# Walking a Minibinder Across a β-Strand Target, One Trial at a Time

The target is a carboxypeptidase regulatory-like domain-containing protein from Pirellulaceae, and the sequence shown may be only one domain of it. The binder is a 93-residue minibinder built mostly from helices. Residues in each chain are named by one letter and a number.

Target sequence: MLGCDSGPSLAQVTGTVTYQGKPLDKGTIVFEVSGTRSAFGTIENGQIVDVSTFKSGDGAPTGEARVAVNSYDDGGASVQQASPDGQNAPGGASRMVVGKSLIPAKYSNPATSDLQVTIQPGKNVVELDLAP

Starting binder sequence: QNHFQPISPEFRKELIDEALKQVKSKSKKARRYKRALRRMKRAISKAKTDKQRIKVLEKYYRIFVKNGFEAKTPGAIKLNIYMSDDIRLFAAQ

This is the structural model for those sequences.
Amino acid sequence: MLGCDSGPSLAQVTGTVTYQGKPLDKGTIVFEVSGTRSAFGTIENGQIVDVSTFKSGDGAPTGEARVAVNSYDDGGASVQQASPDGQNAPGGASRMVVGKSLIPAKYSNPATSDLQVTIQPGKNVVELDLAP
Amino acid sequence: QNHFQPISPEFRKELIDEALKQVKSKSKKARRYKRALRRMKRAISKAKTDKQRIKVLEKYYRIFVKNGFEAKTPGAIKLNIYMSDDIRLFAAQ
């Protein structure tokens, strides 16, 4: 109804993210549907919340979405996810602003994660269990 | 595609504010980033057309990337991706 013009159709997305059965305490999740802008959500206590594309909480475009997940700890020498060379997706953030990733790095990029979900009109509950 | 649709002005303000909130460092680089964020926020509030707005986003996106700001915090990464999407989608229309 509110999206009656030619913009992309959006749908609500909620759900869970676990790694080897254990809920991810915190992180971010991206839904990338070809031909549209990406949608971002927050992971809190394993729950996907606040998935947003154009406005806070408005959901994600419908369609086949490639998914990326980032999760990090608060500890160590870094504050956020870090890579030793600083050459990957975070581009030069170089270890002092990103904590250590809590999951395999392949999940941080929609192109390498091999995670895909179909987002349908209406409400979507997405359950992702990430493997090593 | 049919037409350009940017993120809402309110959401963009929220993204900038979150990026500002997440800057913990007191370094000169961090102060420059915060100043650039505040300047961008003001410049965007003055933009009256999509074209003007995109011009502001392009200016500050270059500043953020050139100085390595985009990879400092989750909020900075998120902000930069939404900015990049607006710029890219505007150019594609």

Structures and outcomes alike, whether gains, losses or ties, are computed estimates; nothing here was measured.

In its modelled pose, the starting design gripped the target with two parts of its chain. The first was the N-terminal loop running into helix 1. There, binder residues Q5, I7, S8 and F11 gathered around target F54, with I7 also against R37 and F11 reaching S52, K55 and S56. The second was helix 4. Its P74 lay against target Y72, while K78, I81 and Y82 covered F40. Y82 also used its side chain to hydrogen-bond to the backbone of S52. Further along, D85 and L89 contacted R37, D86 formed a salt bridge with it, and D85 hydrogen-bonded to the backbone of S38.

Each trial below altered one or two binder residues of the best design so far, called the template. A variant replaced the template only if it was predicted to bind better.

## Trial 1: S8L and D86Y

The first trial altered both halves of the interface. In the loop, S8 was bonded to F54 backbone to backbone and also through its side chain. On helix 4, D86 held its salt bridge with target R37. The changes put leucine at 8 and tyrosine at 86.

Entry for S8L with D86Y: relative to the template, predicted binding deteriorated. The starting design remained the template. Neither new residue could be placed with confidence, so their contacts are unknown. One likely factor is charge: tyrosine cannot replace aspartate's salt bridge with R37. The trial does not separate the two changes.

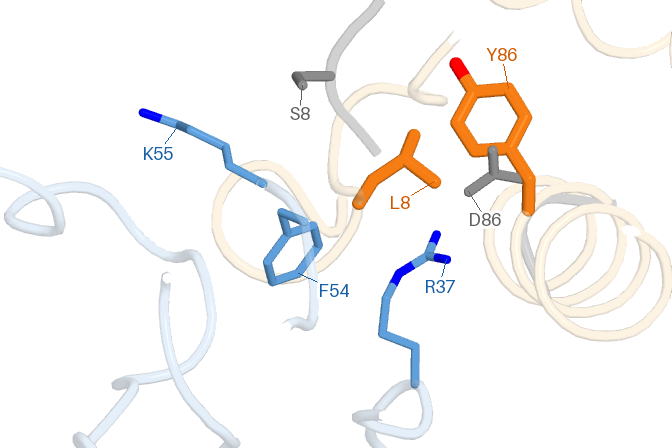
Close-up of S8L and D86Y laid onto the earlier design's pose, with the old side chains gray, the new ones orange, and target residues R37, F54 and K55 blue. Each close-up shows one of several predicted models, with close polar atoms joined by dashes; some don't hold up in repeat predictions, and the text doesn't count them.

## Trial 2: Q5E and P74G

Q5, in the N-terminal loop, rested against target F54. P74, at the start of helix 4, rested against target Y72. The changes were Q5E and P74G.

The double variant showed poorer predicted binding, and the template stayed as it was. The pose shifted. E5 kept its contact with F54 and its backbone gained a hydrogen bond to R37, but G74 had no steady contact with the target. Glycine has no side chain to offer Y72, which may have contributed, although the two changes came together.

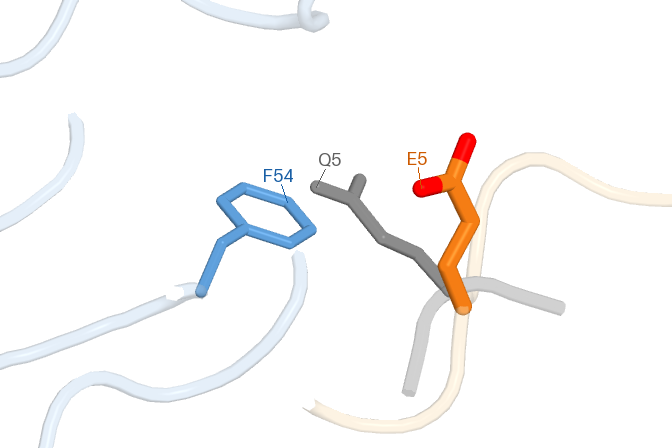
Close-up of Q5E, with the old binder laid onto the new pose and target residue F54 drawn.

## Trial 3: Q5M and A71E

Position 5 was altered again, this time to methionine. Its partner was A71E, in the loop before helix 4, where A71 made only slight contact with target Q80 and V98.

Here Q5M with A71E kept predicted binding about steady, so the template did not change. In a shifted pose, M5 stayed on F54, added target G7, and formed a backbone hydrogen bond to R37. E71 lost the slight contacts of the alanine. Methionine, being flexible and nonpolar, probably suits the surface of F54 well enough to stand in for glutamine.

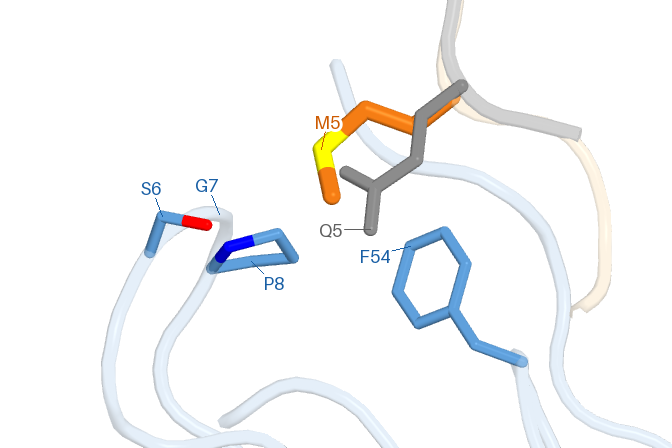
Close-up of Q5M, with the old binder laid onto the new pose and target residues S6, G7, P8 and F54 drawn.

## Trial 4: R12K and K29I

Neither old residue had a steady contact with the target: R12 sat on helix 1 and K29 on helix 2. The changes were R12K, which kept the positive charge, and K29I, which swapped a charge for a greasy side chain.

With R12K and K29I in place, the complex was predicted to be more stable, and this variant became the template. K12 still touched nothing, but I29 now met target M96, a plausible match of two nonpolar side chains. The pose also shifted. K72 reached target Y72, T73 reached G76, and P74 moved from Y72 to T28, while S8 lost its backbone-to-backbone bond with F54 and F11 left S52. The gain belongs to the pair, since neither change was tested alone.

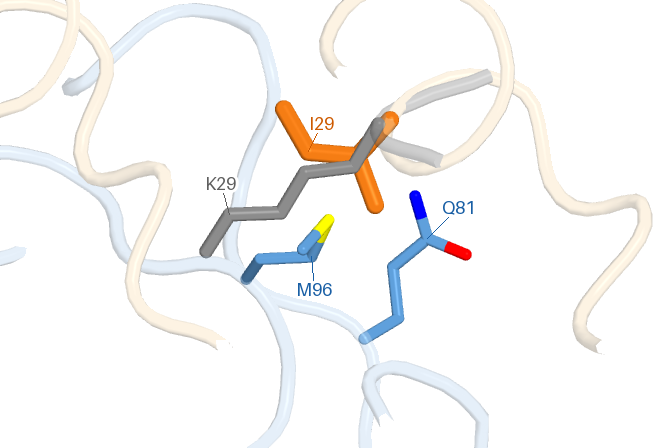
Close-up of K29I, with the old binder laid onto the new pose and target residues Q81 and M96 drawn.

## Trial 5: Y33F and K72N

On the new template, Y33 of helix 2 had no steady target contact, while K72, in the loop before helix 4, lay against target Y72. The changes were Y33F and K72N.

Computationally, the binder carrying both changes bound far less favorably than the template, which was kept. F33 did gain a contact with target V79. N72, however, only grazed Y72, S78, V97 and G99, perhaps because asparagine is shorter than lysine. Elsewhere, T73 lost G76 and Y82 lost T53. These losses look modest beside so large a predicted drop, and the trial cannot say which change mattered more.

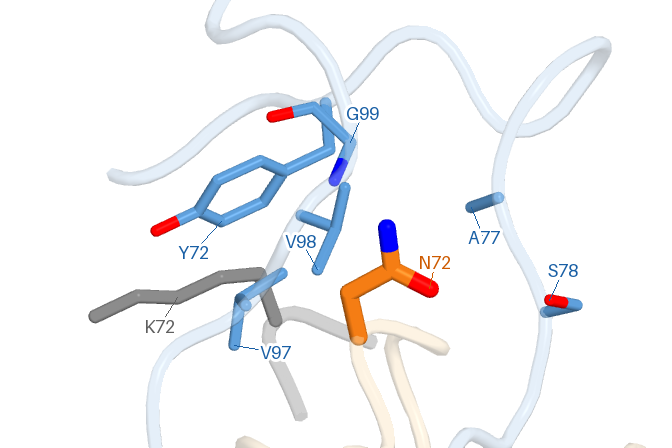
Close-up of K72N, with target residues Y72, A77, S78, V97, V98 and G99 drawn.

## Trial 6: Q5Y and I7F

Both changes fell in the N-terminal loop. Q5 touched target F54 and made a backbone hydrogen bond to R37; I7 also sat against F54. The changes were Q5Y and I7F, each bringing in an aromatic ring.

Entry for Q5Y with I7F: relative to the template, predicted binding deteriorated sharply. The template stayed. In a shifted pose, Y5 had no steady contact and F7 only grazed R37, so both residues had left F54. K12 also came close to R37, placing like charges together, though L89 gained T36. The larger rings may simply not have fitted the space beside F54.

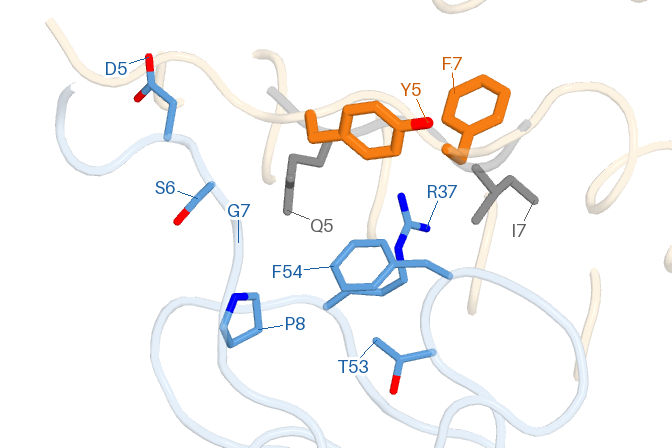
Close-up of Q5Y and I7F, with target residues D5, S6, G7, P8, R37, T53 and F54 drawn.

## Trial 7: E14R

This trial made a single change. E14, on helix 1, had only a slight contact with target S56, and E14R reversed its charge.

The E14R variant showed far poorer predicted binding, and the template was kept. R14 had the same slight contact with S56 as before. Around it, I7 gained R37, while F11 lost K55 and Y82 lost its backbone hydrogen bond to R37. The blame falls on E14R in this template, but the contacts do not explain a drop of this size.

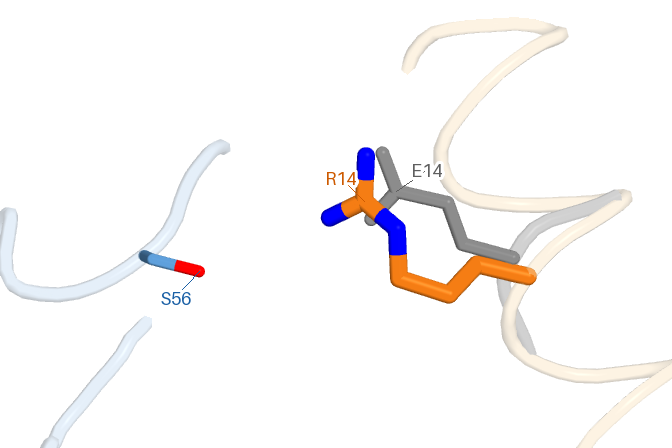
Close-up of E14R, with target residue S56 drawn.

## Trial 8: Y82F

Y82 sat in the middle of helix 4's contact surface. Its ring lay against target F40 and T53, its side chain hydrogen-bonded to the backbone of S52, and its own backbone hydrogen-bonded to R37. Y82F removed only the hydroxyl group.

Here Y82F raised predicted binding, and the variant became the template. F82 kept F40, T53 and the backbone bond to R37, giving up only the bond to S52. A likely reason is that a fully nonpolar ring suits the surface of F40 better than one carrying a polar group. As a single change, Y82F can be credited with the gain.

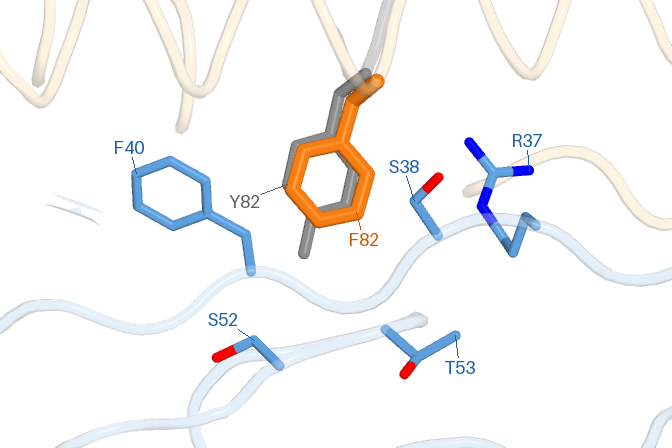
Close-up of Y82F, with target residues R37, S38, F40, S52 and T53 drawn.

## Trial 9: R32H and K66H

R32, on helix 2, and K66, on helix 3, had no steady contact with the target. Both became histidine.

With R32H and K66H in place, the complex was predicted to be about as stable as before, and the template stayed. Neither histidine touched the target. With no contact there to lose or gain, a small effect is unsurprising.

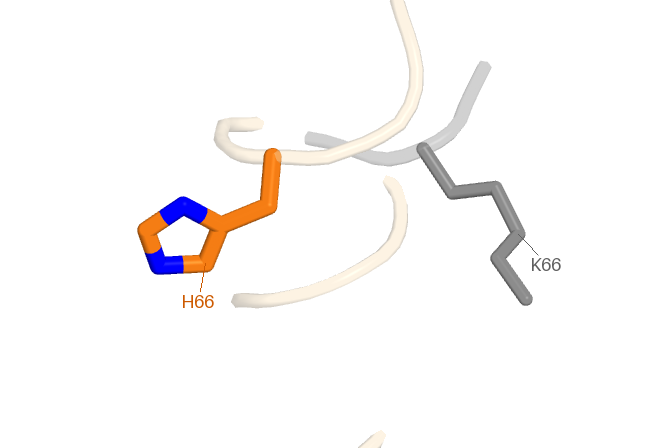
Close-up of K66H, with the old binder laid onto the new pose and no target residue near enough to draw.

## Trial 10: K24Y and R88M

K24, in a loop, had no steady target contact. R88, near the end of helix 4, lightly touched target T36 and R37. The changes were K24Y and R88M.

Computationally, the binder carrying both changes bound much less favorably than the template, which was retained. Neither Y24 nor M88 made a steady contact. The pose shifted, and F82 lost F40, T53 and its backbone bond to R37. Losing that aromatic contact with F40 probably accounts for part of the drop, but which change set off the shift is unclear.

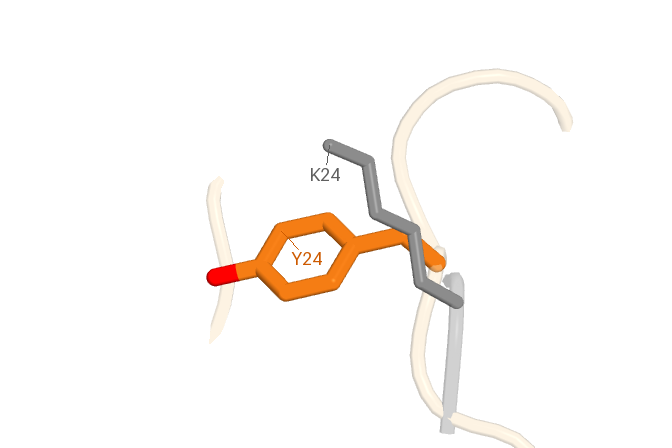
Close-up of K24Y, with the old binder laid onto the new pose and no target residue near enough to draw.

## Trial 11: Q5Y and K72N

Two earlier changes returned in a new pairing. In this template, Q5 touched F54, made a backbone hydrogen bond to R37, and used its side chain to bond to the backbone of target G7. K72 lay against target Y72 and V98. The changes were Q5Y and K72N.

Entry for Q5Y with K72N: relative to the template, predicted binding persisted nearly unchanged. The template stayed. Y5 held F54 and used its side chain to bond to the backbones of S6 and G7. N72 kept Y72 but not V98. F11 gained F40 and S56, and L15 gained F40, while P74 lost T28 and F82 lost both F40 and T53. Gains and losses may roughly have cancelled out.

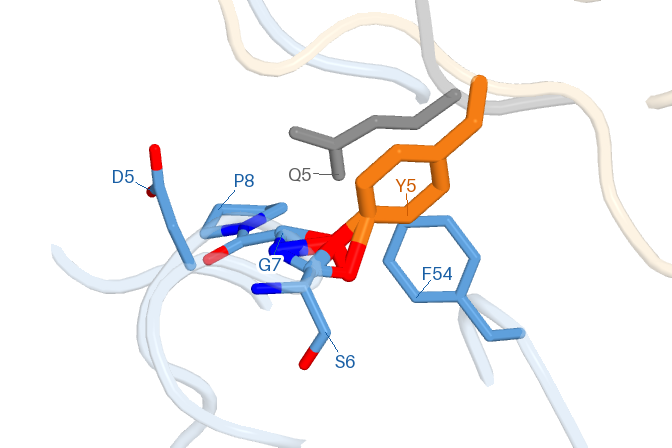
Close-up of Q5Y, with target residues D5, S6, G7, P8 and F54 drawn.

## Trial 12: F11Q and A30R

F11, on helix 1, lay against target F54 and K55. A30, on helix 2, had no steady contact. The changes were F11Q and A30R.

The double variant showed far poorer predicted binding, so the template was unchanged. In a shifted pose, Q11 used its side chain to hydrogen-bond to the backbone of F54, and R30 touched nothing. One polar bond probably did not make up for the lost aromatic contact, though A30R may have played its own part.

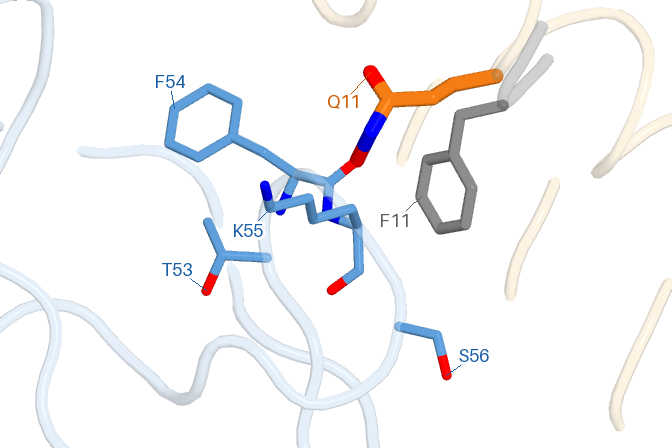
Close-up of F11Q, with target residues T53, F54, K55 and S56 drawn.

## Trial 13: Q1K and S25H

Q1, at the start of the chain, had no steady contact. S25, in a loop beside helix 2, sat against target V79. The changes were Q1K and S25H.

Here Q1K with S25H kept predicted binding about steady, and the template stayed. K1 touched nothing, and H25 made only slight contact with A77 and V79. K78, on helix 4, gained a salt bridge with target D50. That attraction of opposite charges may have offset the weaker hold on V79.

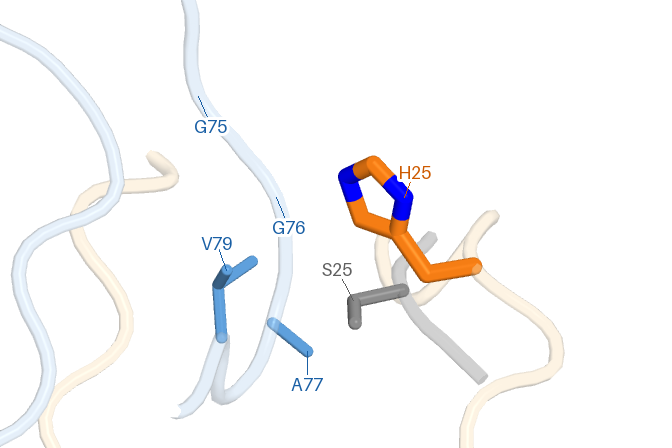
Close-up of S25H, with target residues G75, G76, A77 and V79 drawn.

## Trial 14: K28E and I29R

K28, on helix 2, had no steady contact. Its neighbor I29 lay against target Q81, S94 and M96. The changes were K28E and I29R.

With K28E and I29R in place, the complex was predicted to be less stable, and the template was kept. Neither new residue held the target. The pose shifted, K72 lost Y72, and K78 gained a salt bridge with D50. A charged arginine is a poor substitute for isoleucine beside M96, which probably contributed, but K28E was not tested apart from it.

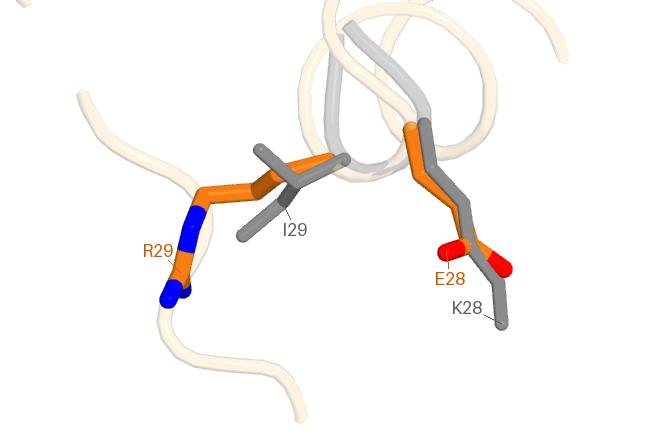
Close-up of I29R and K28E, with the old binder laid onto the new pose and no target residue near enough to draw.

## Trial 15: K72Y and D86E

K72 lay against target Y72 and V98, and D86 held its salt bridge with R37. The changes were K72Y and D86E, the second of which kept the negative charge.

Computationally, the binder carrying both changes bound less favorably than the template, which stayed in place. The binder's new tyrosine kept the target's Y72 and gained a backbone-to-backbone hydrogen bond with S78. E86 preserved the salt bridge. F82, however, lost its backbone bond to R37. The contacts offer no clear explanation for the decline.

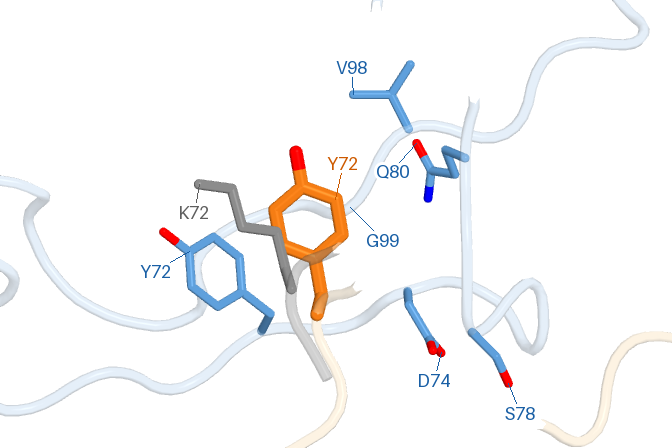
Close-up of K72Y, with target residues Y72, D74, S78, Q80, V98 and G99 drawn.

## Trial 16: I7F and K72Y

I7 sat against target R37 and F54, and K72 against Y72 and V98. The changes were I7F and K72Y, each seen before with a different partner.

Entry for I7F with K72Y: relative to the template, predicted binding deteriorated greatly. The template was unchanged. F7 again only grazed R37, and the new tyrosine met V97 instead of the target's Y72. The pose shifted: Q5 lost F54, P74 lost T28, and F82 lost its backbone bond to R37. As in trial 6, the bulkier phenylalanine may not have fitted where isoleucine had.

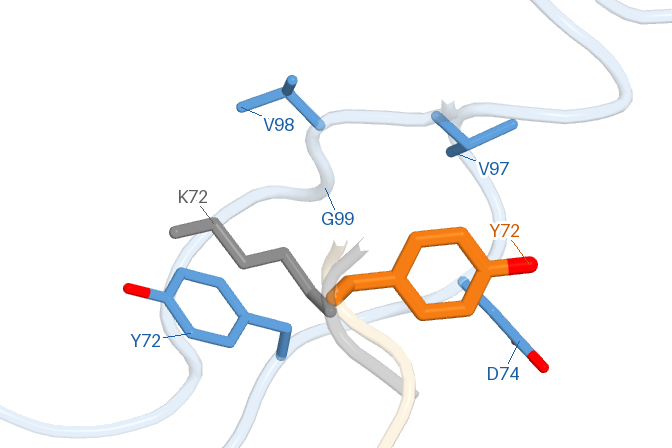
Close-up of K72Y, with target residues Y72, D74, V97, V98 and G99 drawn.

## Trial 17: V23S and R32Q

V23, in the loop before helix 2, and R32, on helix 2, had no steady target contact. The changes were V23S and R32Q.

The double variant showed far poorer predicted binding, and the template was retained. Neither new residue touched the target, yet the pose shifted. I29 lost M96, K72 lost Y72, and P74 lost T28, while F4 gained G35 and T36 and I77 gained T28. The lost nonpolar contact between I29 and M96 may be part of the cause. The pair leaves open which change moved the pose.

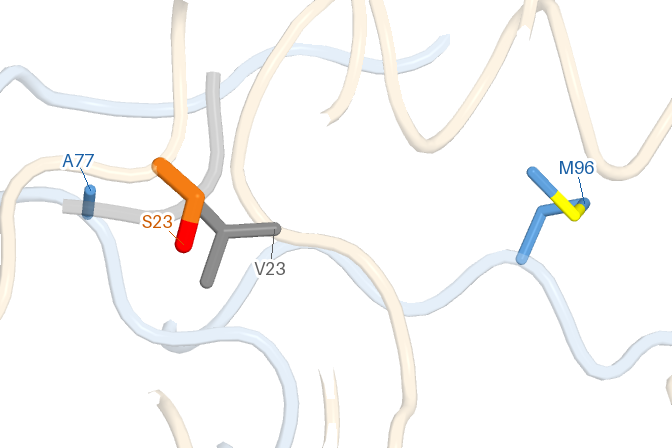
Close-up of V23S, with target residues A77 and M96 drawn.

## Trial 18: F4Y and E14R

F4, in the N-terminal loop, had no steady contact, and E14 only lightly touched target S56. The changes were F4Y and E14R, the latter now in a template carrying F82.

Here F4Y with E14R raised predicted binding, and the variant became the template. R14 formed a salt bridge with D50 and a hydrogen bond to S56, while Y4 grazed R37. S8 was bonded to F54 through both backbone and side chain, and F11 gained F40. In exchange, I29 lost M96, P74 lost T28, and F82 lost its backbone bond to R37. The new pairing of opposite charges at D50 is a likely contributor. It was absent in trial 7, but whether F4Y, F82 or both made the difference is untested.

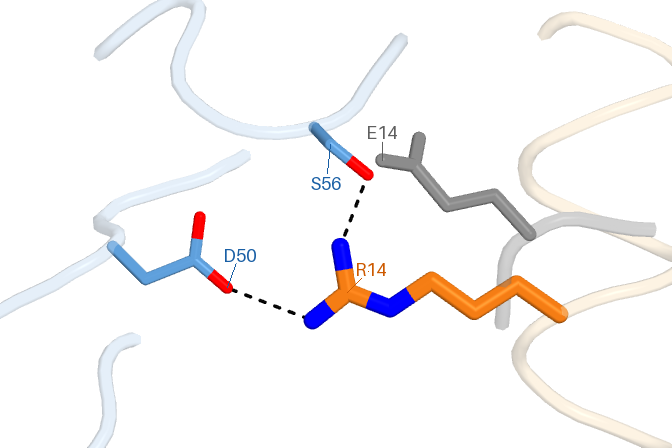
Close-up of E14R, with target residues D50 and S56 drawn.

## Trial 19: V23G and G68V

V23 lightly touched target A77 and M96, and G68, in a loop, lightly touched Q80. The changes were V23G and G68V.

With V23G and G68V in place, the complex was predicted to be far less stable, so the template stayed. The pose shifted and neither new residue kept a steady contact. Such slight contacts do not account for so large a drop, and the pair does not show which change caused it.

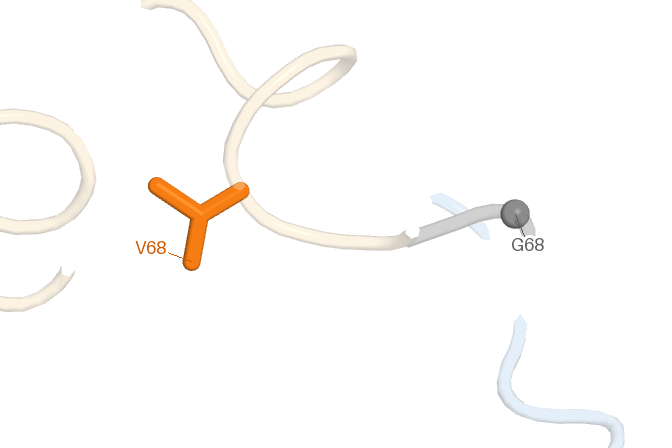
Close-up of G68V, with the old binder laid onto the new pose and no target residue near enough to draw.

## The best design

The overall best was the variant from trial 18, predicted to bind far better than the starting design. It carries F4Y, R12K, E14R, K29I and Y82F.

Final binder sequence: QNHYQPISPEFKKRLIDEALKQVKSKSKIARRYKRALRRMKRAISKAKTDKQRIKVLEKYYRIFVKNGFEAKTPGAIKLNIFMSDDIRLFAAQ

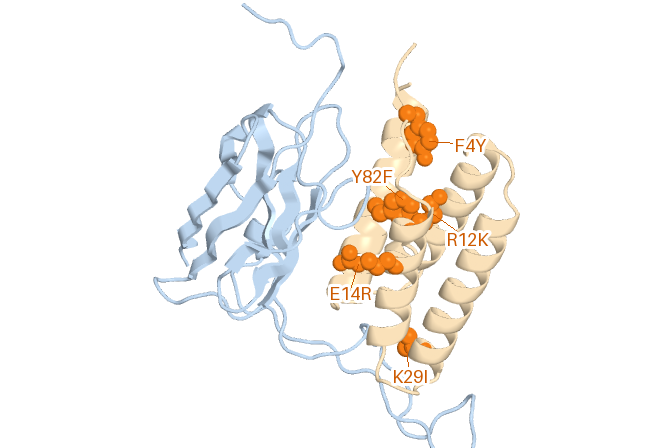
The whole final complex, with the target pale blue, the binder pale orange, and the side chains that differ from the start shown as orange spheres.

## What this target wants from a binder

The predictions favor a nonpolar and aromatic core with well-placed charges around it. At the target's F54, they favor I7 and F11. Phenylalanine at 7 fell far behind twice, and glutamine at 11 once, though always alongside another change. S8 adds hydrogen bonds to F54; leucine there was tested only together with the loss of D86.

Against F40, a nonpolar surface on helix 4 is favored. Y82F is the clearest lesson, because it was tested alone. I81 and the final design's F11 and L15 cover the same target residue.

Charge should match its surroundings. An acid at 86 pairs with R37, although glutamate scored below aspartate when combined with K72Y. An arginine at 14 can pair with D50, but it depends on context: alone in an earlier template, it was strongly unfavorable.

On helix 2, isoleucine at 29 is favored over lysine or arginine, with the caution that each comparison included a second change. In the final model it rests on V79, while A30 meets M96.

Some positions are more forgiving. Position 5 accepted methionine or tyrosine in pairs that came out even. At 72, asparagine gave mixed results, while tyrosine sat in two losing pairs, so lysine is the safer choice. Valine at 23 is also best left alone: serine and glycine both appeared in pairs that fell far behind, despite its slight contact with the target.

Above all, the predictions advise against giving up nonpolar contact at F54 or F40 for a lone polar bond, and against judging a change only by the residue it replaces, since several of the largest predicted losses came with a shift of the whole pose.